The target is the DAC domain of DisA, the DNA integrity scanning protein of Mycobacterium tuberculosis: RPTLREAVARLAPGTGLRDGLERILRGRTGALIVLGHDENVEAICDGGFSLDVRYAATRLRELCKMDGAVVLSTDGSRIVRANVQLVPDPSIPTDESGTRHRSAERAAIQTGYPVISVSHSMNIVTVYVRGERHVLTDS

The starting binder is a nanobody of 117 residues: EVQLVESGGGLVQPGGSLTLSCAASGFTFTDYIMAWYRQAPGKKRELVAFIPSSGFAFYMDSVKGRFTISRDNAKNSVYLQMNSLRAEDTAVYYCAAVYKATRKSSWGQGTLVTVSS

Here is the predicted structure of the unmutated complex.
């Protein structure tokens, strides 16, 4: 399971994921993105769409315009879910105050995969991994 | 109560075209993401395309460039224009409505499309 450092490295300039996040920020929409997919991730997904398309930054941006979460395959090459409600275990503690941020932190702890939360109103990107977090500001 | 009725299915030759329609009633149409799914014999039901109330359509890789989804909010209808049909497009096609607030889906009964010589 990835460390916070490894997860943040996937957001390095020039990566497809970074391009997707920048498009989301420019579009002034929020986002909730799970960077991995297995039976544990499926167990916390409710409703929405099941799909299997190649990852593209433009596709990520368009899918994130819908409410809910987008789930990428573990290697990041595919988009596998969109418009899902993440329903992580509510007993998992979180210091976050916003519903999106609380869901992201709990999902990251429960699944062990990185989860990205994008706040339109604050223009920030937060990465959660196994109880750790890293905040990126709009650049 | 959500009601969805598909129409337009039939037998068509490879390379041909067909338009599917779905008439919706019993709900506020603009509160829903509209979608087409299909299920081929022996396969799982799979997403084909969807279109939120904003009108921005999204397509699976297998149909992009050949199929066009559209919606007419005044008529509570969604359409799937299918061009350049292939044998692998043979399936029962289902209209679906996904309520934005709950993400719960409602389904039509389906319309059969057969692509064969």

The site combines a target loop running from D46 to R54, a helix bearing R59, E62, L63 and K65, the adjoining M66 and D67, and a stretch from N83 to Q85. Its hydrophobic side chains, F49, L51, V53, L63 and M66, lie among charged neighbours. Numbering is sequential along each chain and follows no antibody scheme.

All structures and all effects on binding here are computed, not measured. Each design is made from the running best, initially the starting nanobody.

Binder A35, in CDR1, only grazes target F49. What is the verdict on A35->I?

Detrimental, by prediction, so the starting design stays. Isoleucine rests against target F49, and new contacts form with target S50 and N83, but binder F50 and P52 both lose target M66. The larger, branched side chain may shift the binder away from that methionine.

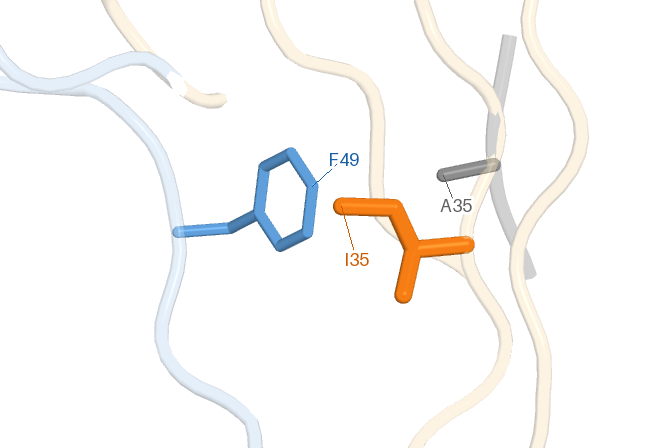
A35->I beside target F49, with the old side chain gray, the new one orange and the target blue. The close-ups each come from a single predicted structure, whose polar contacts are dashed; the text goes by what most predictions agree on, which may be fewer bonds.

Binder F58, in CDR2, lies against target L51, V53, R59 and L63. Suppose F58->V is introduced: what happens to binding?

It is predicted to weaken, and F58 stays. Valine only brushes target L51 and L63. Binder M60 and D61 lose target V53, and binder P52 loses target M66, although D61 gains a salt bridge to target R78. Valine is probably too short to cover the patch that the ring spans between loop and helix.

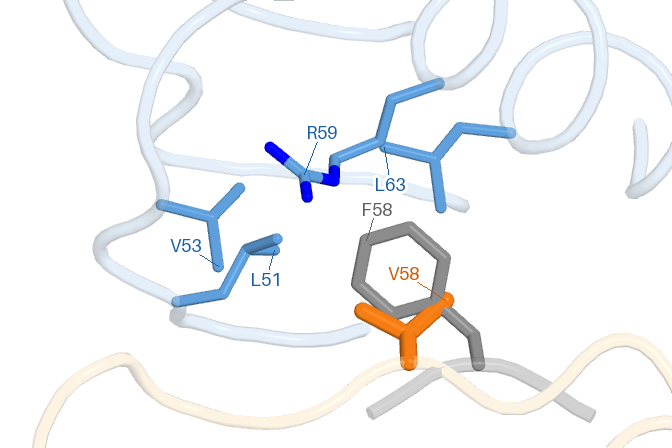
F58->V with target L51, V53, R59 and L63.

Binder F56, also in CDR2, leans on target E62. What is the call on F56->N: keep, cut or indifferent?

Keep: predicted binding improves, and this becomes the running best. Asparagine makes only glancing contact with target E62 and K65, while binder D61 gains a salt bridge to target R78. A small polar group plausibly suits this charged stretch of helix better than a hydrophobic ring does.

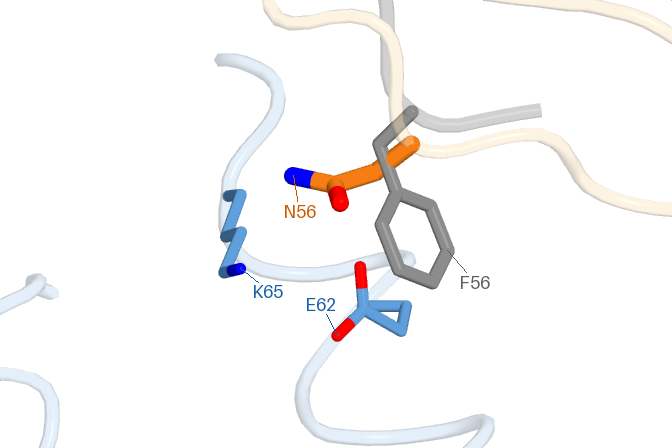
F56->N with target E62 and K65.

Binder F50, in CDR2, contacts target F49, L63 and M66. Is the F50->L design worse at binding than the running best?

No, it is computed to be better, and L50 is carried forward. Leucine holds target F49 and M66 but gives up L63, and the bridge from binder D61 to target R78 disappears. These losses do not explain the gain, though leucine may fit the space more easily.

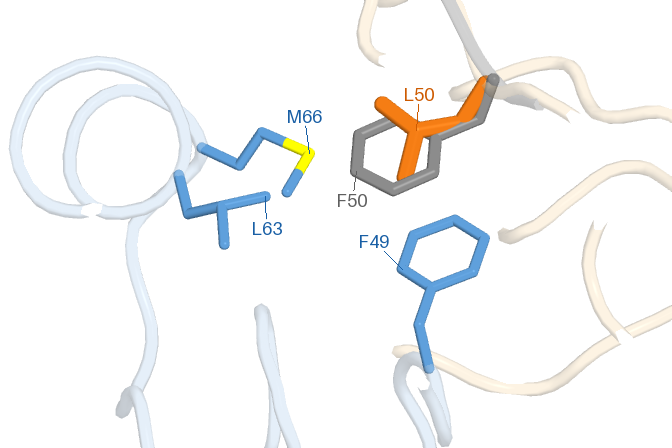
F50->L with target F49, L63 and M66.

In the running best, binder R103 of CDR3 lies along target G47, N83, V84 and Q85, with a backbone-to-backbone hydrogen bond to target G48. Does the R103->K design bind less well?

No, it is predicted to bind better and becomes the running best. Lysine retains the positive charge, the same neighbours and the backbone bond, so the contacts offer no clear reason for the improvement.

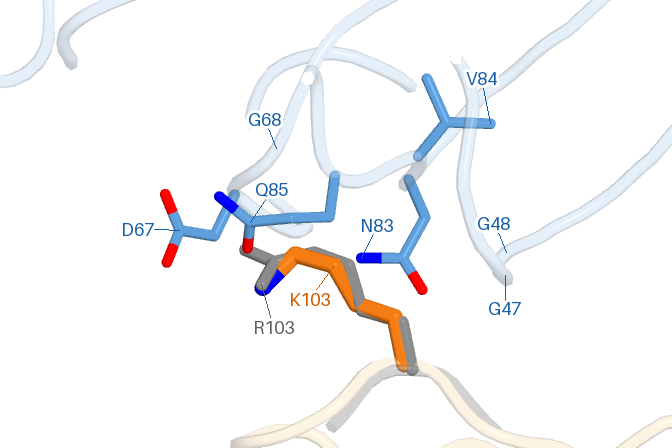
R103->K with target G47, G48, D67, G68 and N83 to Q85.

Binder S54, in CDR2, has no consistent contact with the target. What is the verdict on S54->D?

Neutral in the prediction, so S54 remains. Aspartate forms a salt bridge with target K65. Such a pair at the edge of an interface may do little more than repay the cost of drawing both charges away from water.

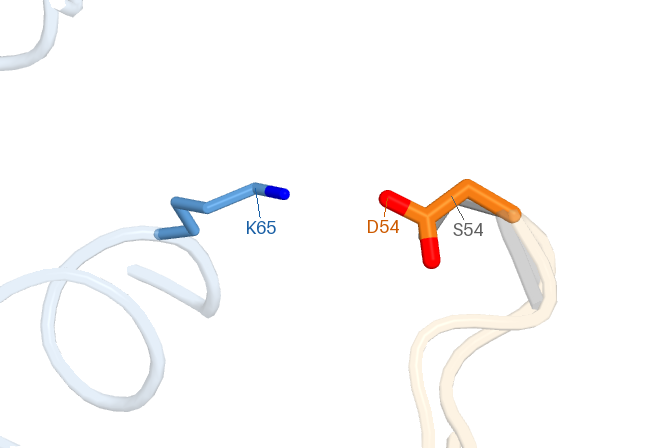
S54->D with target K65.

Binder L50 sits against target F49 and M66. If L50->W is introduced, what happens to binding?

It is expected to weaken greatly, and L50 stays. The binder can no longer be placed on the target with confidence, so there are no new contacts to interpret. A reasonable guess is that tryptophan is too bulky for this space.

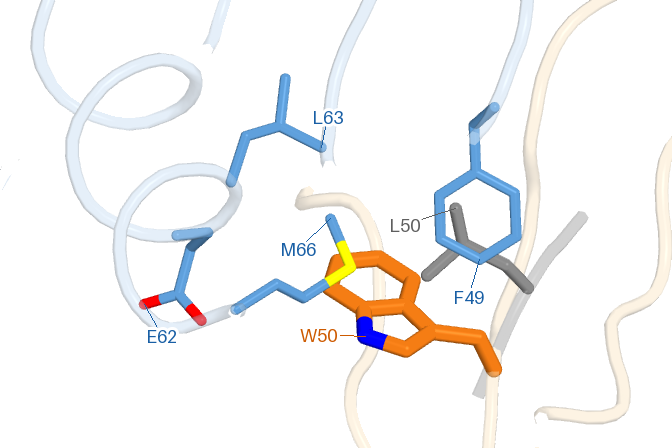
L50->W with target F49, E62, L63 and M66.

Binder P52, in CDR2, touches target M66. Is P52->Q one to keep, one to cut, or a matter of indifference?

One to keep, narrowly: predicted binding improves slightly, and Q52 joins the running best. Glutamine also rests on target M66. Its longer, flexible side chain may settle there a little better, but the unchanged contact leaves the cause uncertain.

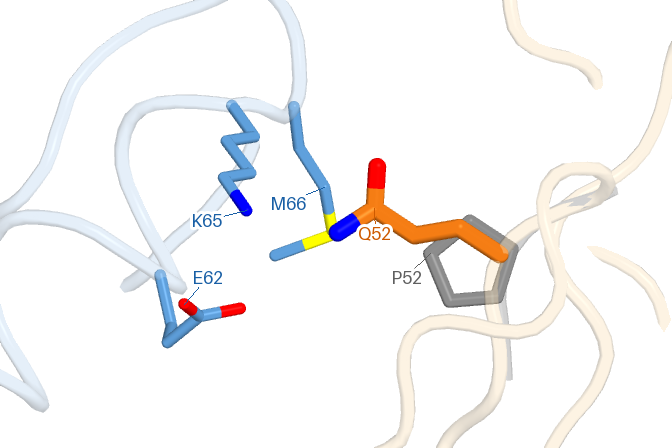
P52->Q with target E62, K65 and M66.

With Q52 in place, binder L50 still meets target F49 and M66. Is the reversion L50->F worse at binding than the running best?

No, the two are computed to be comparable, and L50 is retained. Phenylalanine reaches target L63 again, binder A35 closes on target F49, and binder N56 hydrogen-bonds to target E62. Meanwhile binder K103 loses a salt bridge to target D67 that the running best now has. These changes may offset one another, and leucine's earlier advantage seems to depend on the surrounding sequence.

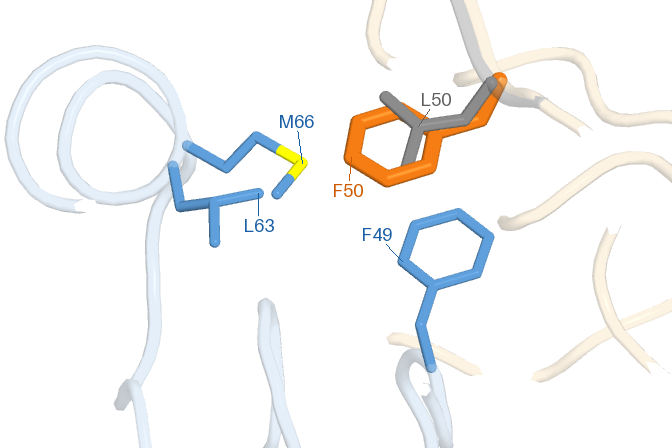
L50->F with target F49, L63 and M66.

Binder Q52 rests against target M66. Does the Q52->S design bind less well than the running best?

Yes, less well as modelled, so Q52 stays. Serine merely skims target K65 and M66. Binder L50 also loses M66, and binder D61 loses both target V53 and its hydrogen bond to the backbone of target R54. New contacts from binder N56 and F58 to target K65 and E62, respectively, apparently fail to compensate. Serine probably lacks the carbon surface that proline and glutamine both offer the methionine.

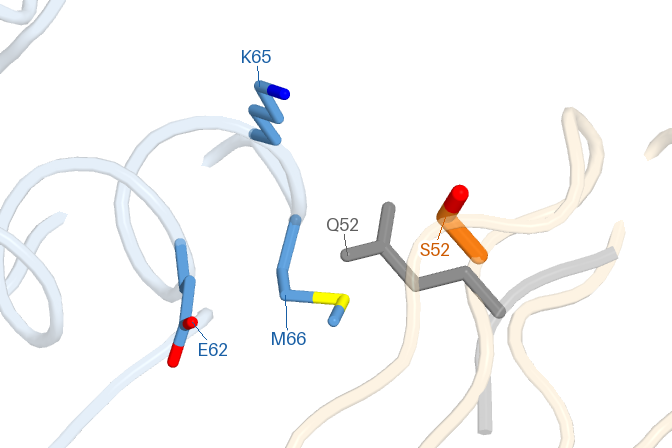
Q52->S with target E62, K65 and M66.

Binder L50 spans target F49 and M66. What is the call on L50->V: keep, cut or indifferent?

Indifferent: predicted binding is about level, and the running best is unchanged. Valine holds target F49 but not M66, while binder A35 and Y37 gain contact with F49. Closer packing around that ring may make up for the shorter reach.

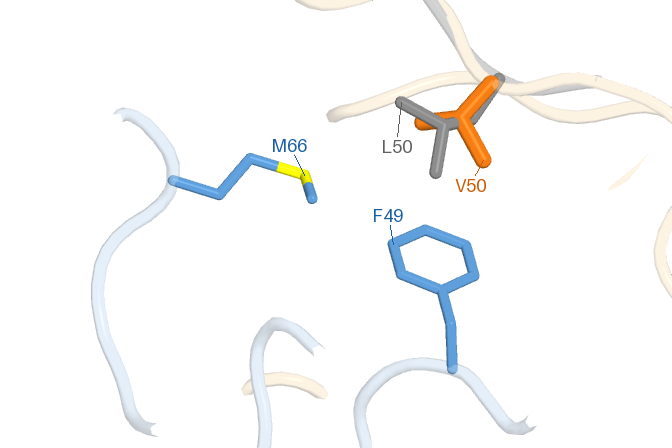
L50->V with target F49 and M66.

The mutation L50->Y replaces the same leucine beside target F49 and M66. Is this design worse at binding than the running best?

Yes, far worse by prediction, and it is dropped. The binder adopts a different pose, with tyrosine against target P93 and hydrogen-bonded to target R106. Since phenylalanine is tolerated, the likely trouble is the added hydroxyl, which lengthens the side chain and would need a polar partner in a hydrophobic spot.

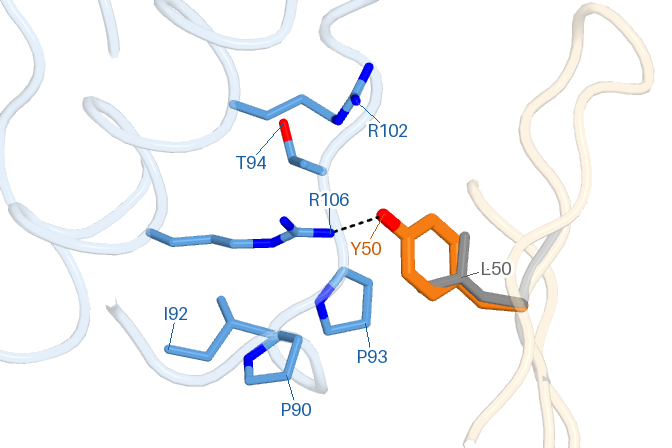
L50->Y, with the old binder laid onto the new pose, near target P90, I92, P93, T94, R102 and R106.

Binder K103 lies along target G47, D67, N83, V84 and Q85, with a salt bridge to D67 and a backbone bond to target G48. Does the K103->R design bind less well?

No, it is predicted to bind about as well, and K103 remains. Arginine loses target D67 but keeps the other contacts and hydrogen-bonds to target Q85, while binder N56 bonds to target E62. This looks like an even trade of polar interactions, suggesting that lysine's earlier gain reflects no general preference over arginine.

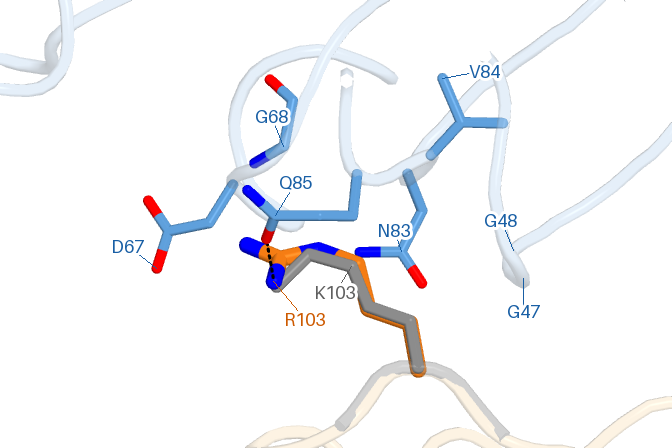
K103->R with target G47, G48, D67, G68 and N83 to Q85.

Binder A35 still makes only faint contact with target F49. What is the verdict on A35->I in the present running best?

Strongly detrimental to predicted binding, so A35 stays. Isoleucine again presses on target F49, binder Y37 bonds to the backbone of target S50, and binder L47 reaches target L51. However, binder I33, L50 and M60 lose target F49, M66 and L51, respectively. In both backgrounds, the extra bulk appears to disturb the packing of its neighbours.

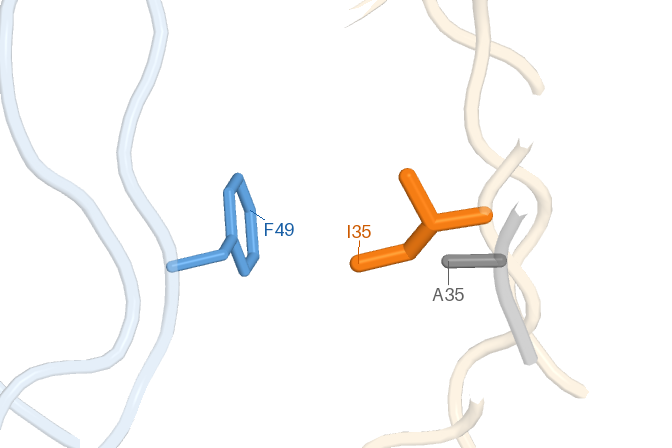
A35->I with target F49.

The best design overall is F50->L + P52->Q + F56->N + R103->K. It is predicted to bind far better than the start, and its interface is modelled with confidence.

Its sequence is: EVQLVESGGGLVQPGGSLTLSCAASGFTFTDYIMAWYRQAPGKKRELVALIQSSGNAFYMDSVKGRFTISRDNAKNSVYLQMNSLRAEDTAVYYCAAVYKATKKSSWGQGTLVTVSS

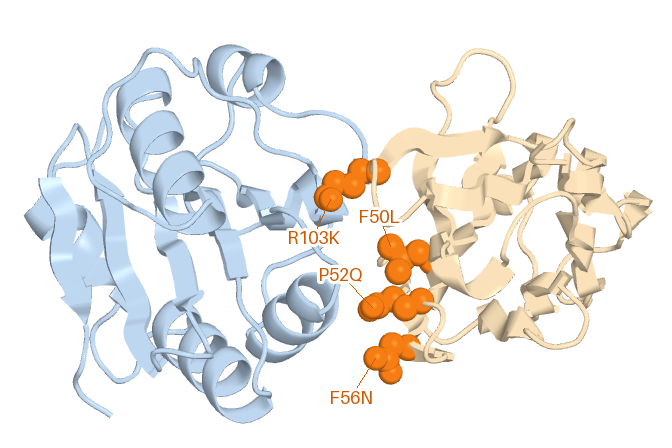
The final complex, with the target pale blue, the binder pale orange and the side chains that differ from the start as orange spheres.

The predictions favor a binder that covers this target's hydrophobic patch without crowding it. Binder I33, L47, L50 and V98 gather around target F49, and binder I33, L50 and Q52 meet target M66. Binder F58 and M60 cover target L51 and V53. Polar contacts come from binder D61, paired with target R59, and binder K103, bonded to target G48 and D67. The roles of binder I33, L47, M60, D61 and V98 rest on modelled contacts alone, since none is mutated.

On the binder, position 50 calls for a hydrophobic side chain such as leucine, valine or phenylalanine, and position 58 prefers its aromatic ring to valine. Position 52 does best with glutamine, closely followed by proline. Position 56 prefers polar asparagine to phenylalanine, and position 103 accepts either lysine or arginine in the final background. An added salt bridge from position 54 brings no clear benefit. The predictions argue against isoleucine in place of the small alanine at 35, against serine at 52, and strongly against tryptophan or tyrosine at 50.